The target is a 3-hydroxyacyl-ACP dehydratase FabZ family protein from Crossiella equi, and the binder is a nanobody. Every structure and binding effect here is computed, and however plausible, none has been measured.

Target sequence: MRGRVRLVSATEKDGGGGTAVATMRVAEDEPVFAGHYPNFPIFPGVCLIDAADQSARAVSAERNQVLRAVEKARFLGAVLPGDDLEITLDWTRQDNTWRYSAAVRSPRGEAAKIQLRYTEEPGQ

Starting nanobody: EVQLVESGGGLVQAGGSLRLSCAASGSDISIKFEGWYRQAPGKQRVVVASIMKTGVTIYSNSVKGRFTISRDNAKNTVYLQMNSLKPEDTAVYYCWLLNADYRNYWGQGTQVTVSS

The two are predicted to dock like this:
């Protein structure tokens, strides 16, 4: 399975906030490593944003959340093929707005800090 | 598959502007991210700006406020408007597309040179 996060734990708090931990293995055969420049073995920062989005969606599976903004994206360290990532989420709710802070850690330490903002849409 | 064709590079004086275009064609296009990377001589290729399928944009800190990424869905074309160019922006700029299946595609690159 490529680019898939696995939810390890989640704790909801009063007021609609919470915390969670998710993991993701960056497979050596990820399609993003294949292609034109095979000597670029660094997992792209936008793929870390995608992993954070997947993690936020995993803890909000019962809500129809729509991503509205990437409010912060700081890339602090490289992520390499074969890395196991730990993604720690902390989110708050204010009215119809959900704001997630994601800290991504690799075996070498902190790799990224990402902040995502969602709004909830009615279900089908 | 997907083909990406860049245009709009060239030589410009510091403080000037350029607009890059990247046209996507082919089959099985199901966009997750599109955007631009650049590679200065002797440096790694790094992200400049990205736009998600939803229209949400992401910029590197070095270009935020100066560069604008946009997409014309009718033309399958992504643009990078580059204003207030600096010599440090000199690089080969590559169009990039990440498909929903996580395959990625690259253009051939276009040279941008900013003289002082």
């Amino acid at each position: 399975m490529r680019g898939r996060v696995r939810l390890v734990s989640a704790t909801e708090k009063d007021g609609g906030g919470g915390t969670a931990v998710a993991t993701m293995r960056v497979a050596e055969d990820e399609p993003v490593f294949a292609g034109h420049y095979p000597n670029f073995p660094i997992f792209p920062g936008v793929c870390l944003i995608d992993a954070a989005d997947q993690s936020a969606r995993a803890v909000s599976a019962e809500r129809n959340q729509v991503l509205r903004a990437v409010e912060k994206a700081r890339f602090l360290g490289a992520v390499l093929p074969g890395d196991d990532l730990e993604i720690t989420l902390d989110w708050t709710r204010q009215d119809n707005t959900w704001r997630y802070s994601a800290a991504v850690r690799s075996p070498r330490g902190e790799a990224a800090k990402i902040q995502l903002r969602y709004t909830e849409e009615p279900g089908q | 598959e997907v083909q990406l064709v860049e245009s709009g590079g060239g030589l410009v004086q510091a403080g000037g502007s350029l607009r890059l275009s990247c046209a996507a064609s082919g089959s099985d296009i199901s966009i997750k991210f599109e955007g631009w990377y650049r590679q200065a001589p002797g440096k790694q290729r790094v992200v400049v700006a990205s736009i998600m399928k939803t229209g949400v944009t992401i910029y590197s800190n070095s270009v935020k406020g100066r560069f604008t990424i946009s997409r014309d869905n009718a033309k399958n074309t992504v643009y990078l408007q580059m204003n207030s160019l600096k010599p440090e922006d000199t690089a080969v700029y590559y169009c990039w597309l990440l498909n929903a299946d996580y395959r990625n595609y690259w253009g051939q690159g276009t040279q941008v040179t900013v003289s002082s």

Numbering runs sequentially along each chain, without an antibody scheme. In the starting model, CDR1 sits against the target's Val46 and Asp50 in a helix, CDR2 reaches the strand from Leu67 to Val70, and CDR3 lies along the target's Pro31 and Val32. The nanobody's framework meets a target loop carrying His36 and Tyr37. Each step mutates the nanobody and is compared with the working design, the best one so far.

## Step 1: positions 32 and 33

Q: In CDR1, Lys32 forms a salt bridge with the target's Asp50, and Phe33 rests against the target's Val46 and Asp50. How does K32H/F33L stack up against the starting design on predicted binding?

A: Far behind it, with no reliable placement on the target. Histidine is shorter than lysine and mostly uncharged, while leucine offers less surface than phenylalanine. Either loss could be responsible.

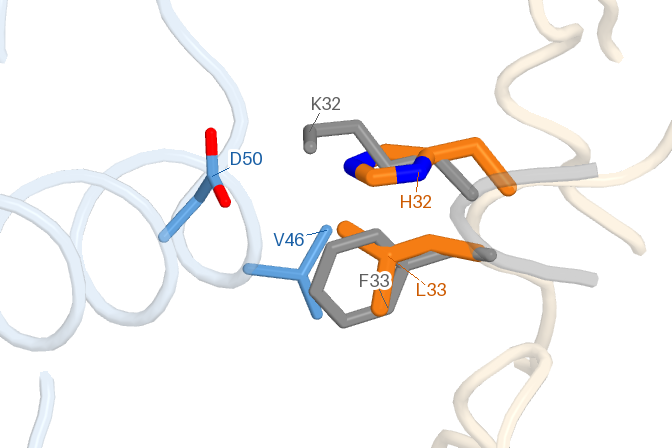
K32H/F33L beside the target's Val46 and Asp50, with old side chains gray, new ones orange and target residues blue. In every panel, a dashed line is a polar contact in that particular model; the discussion ignores those that don't recur across predictions.

## Step 2: positions 58 and 102

Q: Ile58 in CDR2 contacts the target's Ile49 and Val70. Tyr102 in CDR3 touches the target's Pro31, pairs backbones with Val32 and hydrogen bonds to Asp50 and Gln54. Is I58Y/Y102K predicted to favour binding or disfavour it?

A: It strongly disfavours it, and the pose becomes uncertain. Tyrosine may crowd the hydrophobic patch, or flexible lysine may be a poor substitute for a rigid ring.

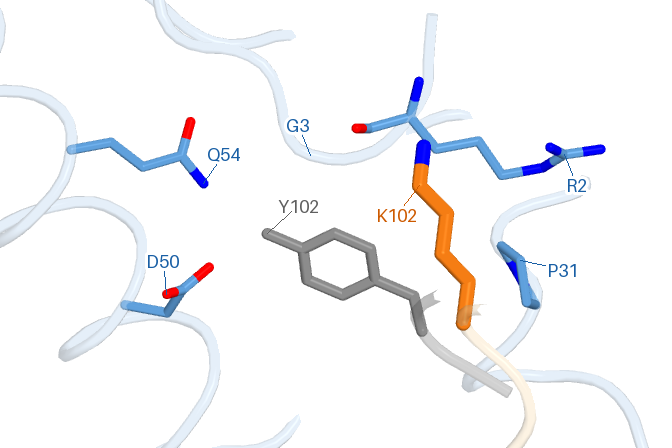
Y102K, laid onto the earlier pose, near the target's Pro31, Asp50 and Gln54.

## Step 3: positions 33 and 102

Q: Phe33 and Tyr102 both reach the target's Asp50, one by packing and one by hydrogen bonding. With F33Y/Y102L, would you expect a stronger or weaker binder?

A: Much weaker, by prediction, with no dependable pose. Leucine has no side-chain hydrogen bond to offer, and the added hydroxyl at 33 may not fit.

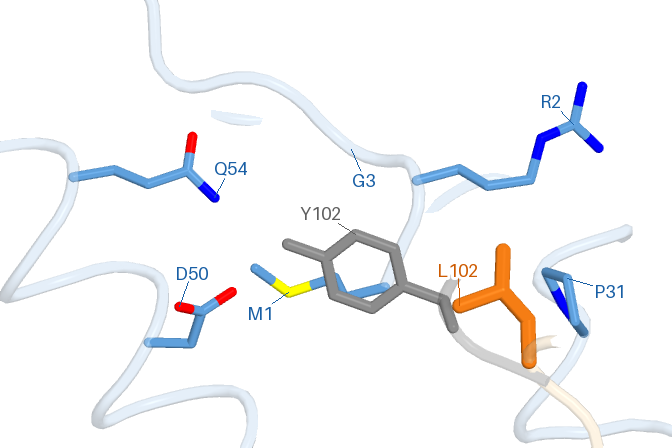
Y102L near the target's Pro31, Asp50 and Gln54.

## Step 4: positions 101 and 102

Q: Asp101 in CDR3 only grazes the target's Pro31, while Tyr102 bonds to the target's Val32, Asp50 and Gln54. Evaluate D101R/Y102E: is the predicted binder better, worse or equivalent?

A: Far worse, and it cannot be placed with confidence. Glutamate would bring negative charge toward the target's Asp50, a plausible penalty, though the charge reversal at 101 may also contribute.

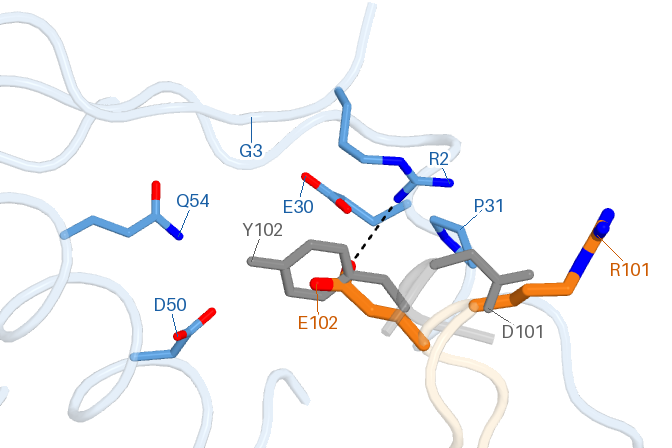
D101R/Y102E near the target's Glu30, Pro31, Asp50 and Gln54.

## Step 5: positions 50 and 101

Q: Ser50 in CDR2 brushes the target's Val46, as Asp101 does the target's Pro31. Where does S50V/D101S stand against the working design in predicted binding?

A: Far ahead, so both mutations carry forward. Val50 now sits against Val46, while Ser101 remains marginal. The nanobody's Tyr37 gains a hydrogen bond to the target's His36, and Tyr102 loses its packing with Pro31. Filling space beside Val46 may help, as may removing a negative charge near the target's Glu30.

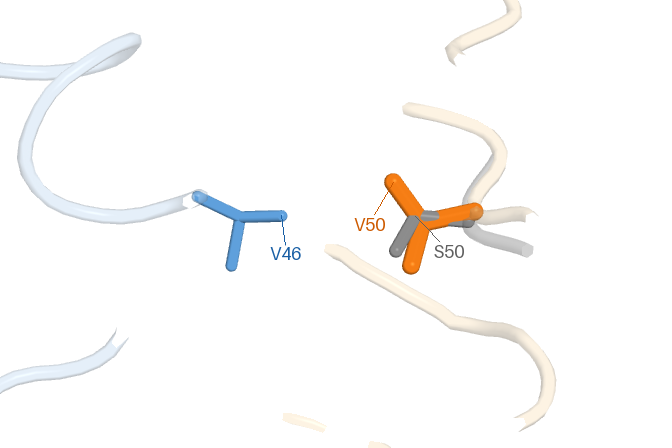
S50V beside the target's Val46.

## Step 6: positions 33 and 102

Q: Phe33 covers the target's Val46 and Asp50, and Tyr102 hydrogen bonds to that aspartate and the target's Val32 backbone. Should F33V/Y102F favour or disfavour binding in the model?

A: It heavily disfavours it, leaving no trustworthy pose. Position 33 loses its ring and 102 its hydroxyl, and either could matter.

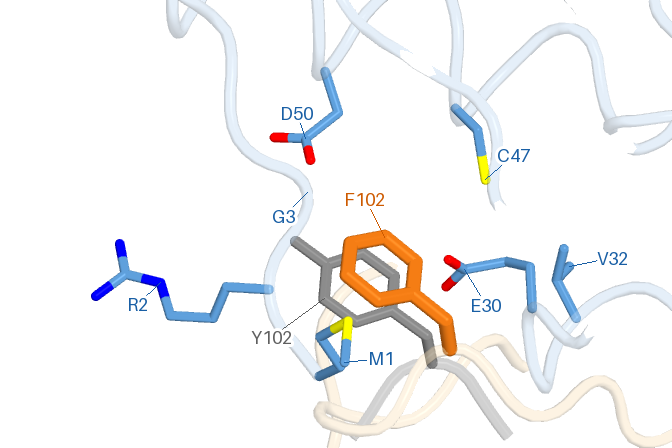
Y102F near the target's Val32, Cys47 and Asp50.

## Step 7: position 50

Q: The nanobody's Val50 lies against the target's Val46. If V50D is made, is the predicted binder stronger or weaker?

A: Stronger, and it becomes the working design. The nanobody's new Asp50 still contacts Val46 and gains no polar partner on the target. A charge beside a hydrophobic residue is usually costly, so the contacts leave this gain unexplained.

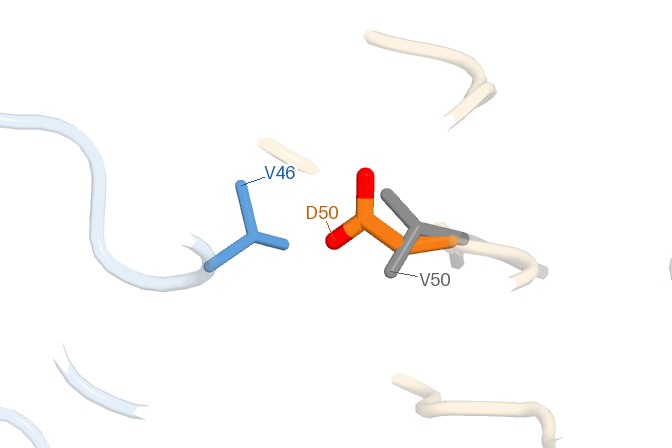
V50D next to the target's Val46.

## Step 8: positions 28 and 104

Q: Asp28 in CDR1 has no lasting target contact. Asn104 in CDR3 touches the target's Val32 and Gly35 and hydrogen bonds to the Val32 backbone. Is D28I/N104Q predicted to be better, worse or equivalent?

A: Far worse. Ile28 stays off the target, and Gln104 keeps the Val32 contacts but loses Gly35. Tyr102 gains the target's Cys47, but the nanobody's Tyr37 loses its bond to His36, and its Trp96 loses the target's His36 and Pro44. The longer glutamine may push this edge of the interface apart, though D28I cannot be excluded.

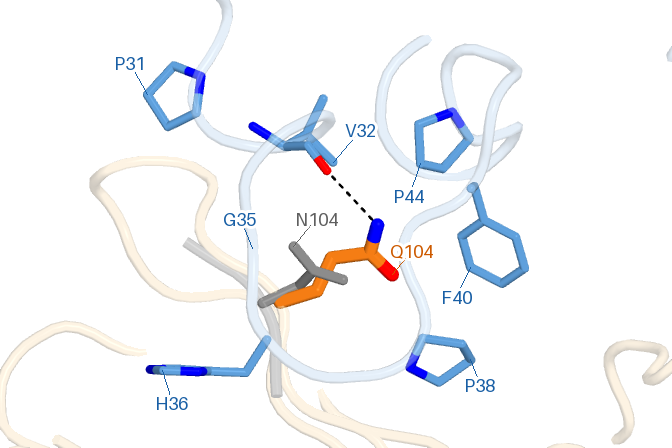
N104Q among the target's Val32, Gly35, His36 and Pro44.

## Step 9: positions 58 and 103

Q: Ile58 sits on the target's Ile49 and Val70, and Arg103 in CDR3 skims the target's Pro31. How does I58W/R103Y compare with the working design on predicted binding?

A: It falls far behind. Trp58 extends its reach to the target's Ala73 and Phe75, and Tyr103 settles against Pro31. Yet the nanobody's Tyr37 and Trp96 lose the same contacts as in the previous step. Added bulk may shift the whole binder, so a local gain can cost contacts elsewhere.

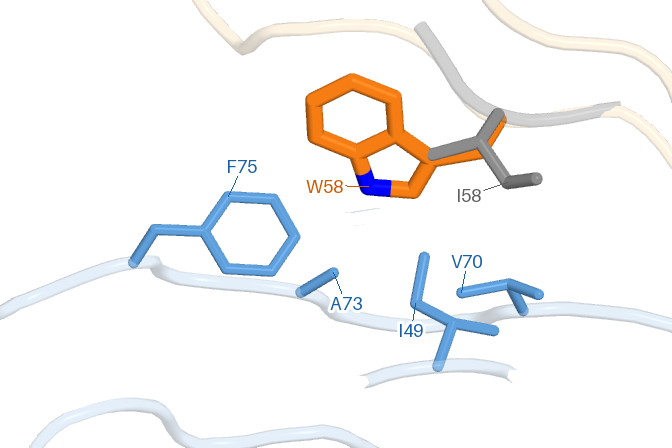
I58W with the target's Ile49, Val70, Ala73 and Phe75.

## Step 10: position 104

Q: Asn104 touches the target's Val32 and Gly35 and hydrogen bonds to the Val32 backbone. Does the prediction have N104I favouring binding or disfavouring it?

A: Neither, it seems, and Asn104 stays. Isoleucine gives up the hydrogen bond but contacts the target's Val32, Gly35 and His36. The nanobody's Arg45 loses packing with the target's Tyr37, and Trp96 with His36 and Pro44. The hydrogen bond appears dispensable, perhaps because hydrophobic contact compensates.

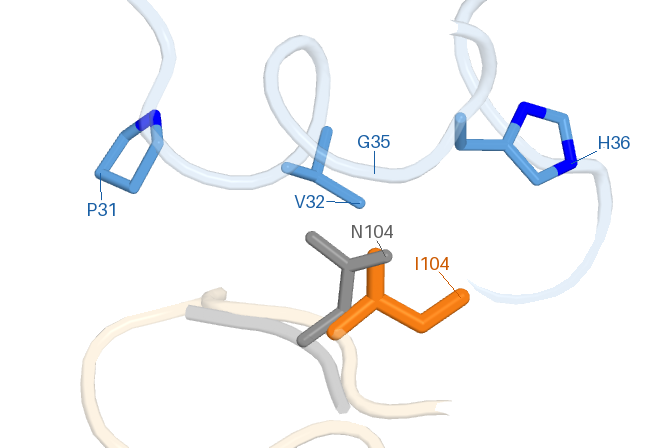
N104I beside the target's Val32, Gly35 and His36.

## Step 11: position 56

Q: Val56 in CDR2 lies across the target's Leu67, Arg68 and Ala69. Would you expect V56M to bind more strongly or more weakly?

A: Much more weakly, the prediction says. Methionine touches the same residues, so the contacts do not explain the drop. Compact, branched valine may fit the strand better than a long, flexible chain.

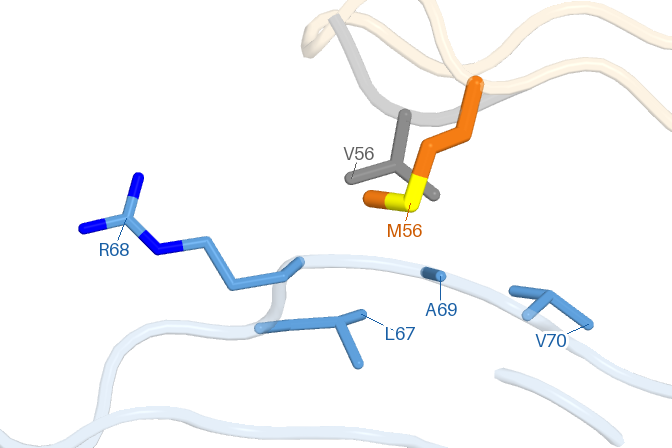
V56M against the target's Leu67, Arg68 and Ala69.

## Step 12: positions 100 and 104

Q: Ala100 in CDR3 makes no consistent target contact, while Asn104 meets the target's Val32 and Gly35. Judge A100V/N104D: a better, worse or equivalent predicted binder?

A: Better, and both mutations are kept. The Val100 backbone hydrogen bonds to the target's Arg4, and Tyr102 gains packing with the target's Arg4, Phe43 and Cys47. Asp104 retains only its packing with Val32. CDR3 seems to seat more snugly, though neither mutation can be credited alone.

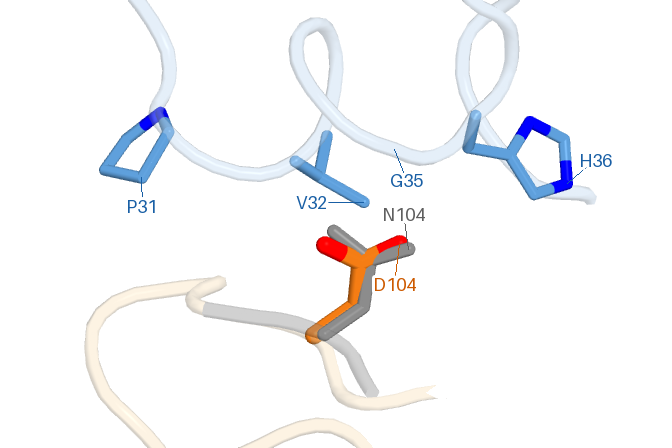
N104D near the target's Pro31, Val32, Gly35 and His36.

## Step 13: positions 56 and 103

Q: Val56 spans the target's Leu67 to Ala69, and Arg103 lightly touches the target's Pro31. On predicted binding, is V56T/R103L ahead of the working design or behind it?

A: Far behind. Thr56 keeps only Ala69, and although Leu103 rests on Pro31, Val100 loses its bond to the target's Arg4. Threonine has valine's shape but is polar, which may suit this patch poorly. Replacing Arg103 may also unsettle CDR3.

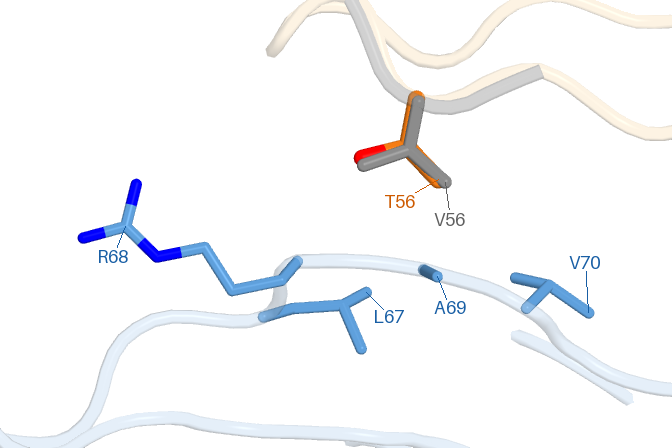
V56T along the target's strand from Leu67 to Val70.

## Step 14: positions 58 and 96

Q: Ile58 contacts the target's Ile49 and Val70, and Trp96 in CDR3 covers the target's His36, Pro44 and Val46. Is I58L/W96Y expected to favour binding or disfavour it?

A: It disfavours it in the model. Leu58 loses Ile49, and Tyr96 only skims the tryptophan's former partners and Val32. Arg103 gains packing with the target's Pro31, but backbone hydrogen bonds disappear from Arg45 to the target's Tyr37 and from Val100 to Arg4. Both replacements probably fill their sites less well.

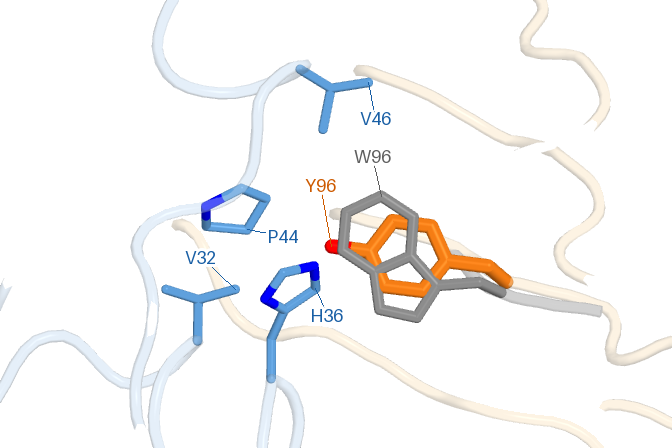
W96Y among the target's Val32, His36, Pro44 and Val46.

## Step 15: position 104

Q: Asp104 rests against the target's Val32. With D104Q, would you call the predicted binder stronger or weaker?

A: Much weaker. Glutamine restores the hydrogen bond to the Val32 backbone and the contact with Gly35. However, the nanobody's Tyr37 and Trp96 lose interactions with the target's His36, and Arg45 loses packing with the target's Tyr37. Since asparagine, isoleucine and aspartate are all accommodated here, glutamine's extra length is the likely cause.

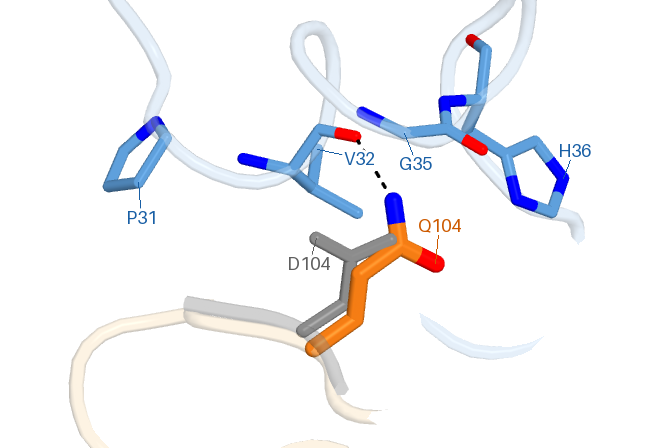
D104Q beside the target's Val32, Gly35 and His36.

## Step 16: position 50

Q: The nanobody's Asp50 contacts the target's Val46. Evaluate D50G: does the prediction make it better, worse or equivalent?

A: Worse. Glycine has no persistent target contact, and Trp96 loses the target's His36. Valine and aspartate both reach Val46, which suggests that this position benefits from a side chain that fills the space.

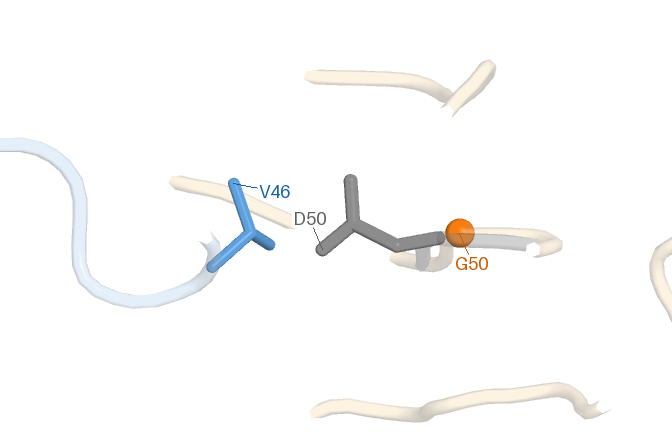
D50G near the target's Val46.

## Step 17: positions 101 and 102

Q: Ser101 grazes the target's Arg4, Glu30 and Pro31. Tyr102 nestles among the target's Arg4, Phe43, Cys47 and Asp50, hydrogen bonding to Asp50 and the Val32 backbone. How does S101N/Y102F stack up on predicted binding?

A: Far behind the working design. Phe102 keeps Arg4, Cys47 and the backbone pairing but loses Phe43 and Asp50. Asn101 brushes only Pro31, and Val100 loses its bond to Arg4. The missing hydroxyl is a likely cause, though S101N may share responsibility.

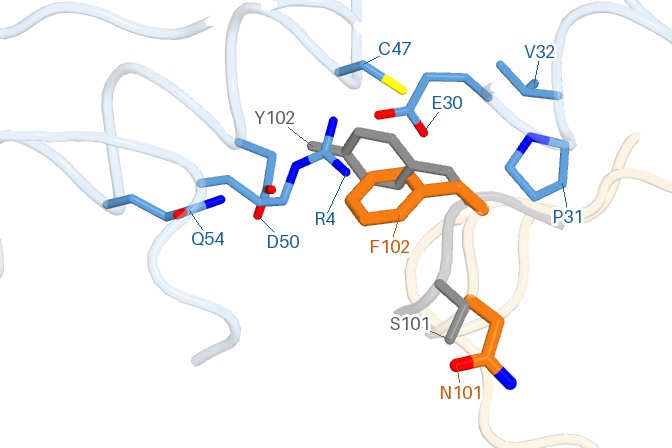
S101N/Y102F with the target's Arg4, Pro31, Val32, Cys47 and Asp50.

## What this target wants

The best design comes from step 12 and carries S50D/A100V/D101S/N104D. Its modelled interface is confident, and its predicted binding is far better than that of the start.

Final nanobody: EVQLVESGGGLVQAGGSLRLSCAASGSDISIKFEGWYRQAPGKQRVVVADIMKTGVTIYSNSVKGRFTISRDNAKNTVYLQMNSLKPEDTAVYYCWLLNVSYRDYWGQGTQVTVSS

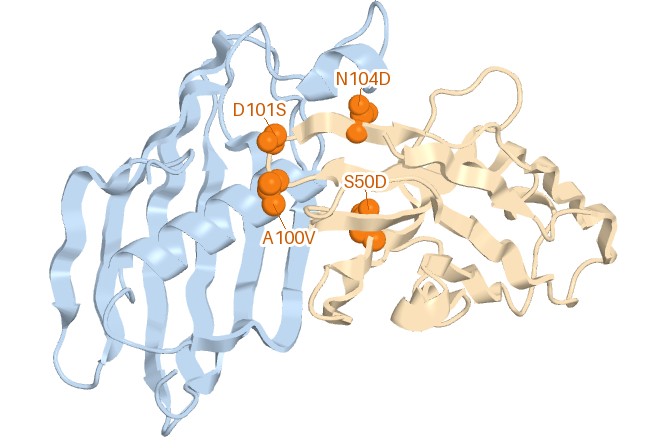
The final complex, target pale blue and nanobody pale orange, with side chains that differ from the start as orange spheres.

The predictions favour keeping Lys32, Phe33 and Tyr102 around the target's Asp50, where they supply a positive charge, an aromatic face and a hydrogen bond. Every variant lacking Tyr102 fares far worse, although each carries a second mutation. Trp96 provides a broad ring over the target's His36, Pro44 and Val46. Branched, hydrophobic Val56 and Ile58 suit the target's strand from Leu67 to Val70, where longer, bulkier or polar replacements appear only in poorer designs.

At the nanobody's position 50, the predictions favour a modest side chain that reaches the target's Val46, with aspartate ahead of both valine and glycine. In CDR3 they favour Val100, Ser101 and a short residue at 104, with Asp104 arriving only alongside Val100. They argue against glutamine at 104, methionine at 56, and new contacts gained at the expense of the hold that the nanobody's Tyr37, Arg45 and Trp96 have on the target's His36 and Tyr37 loop.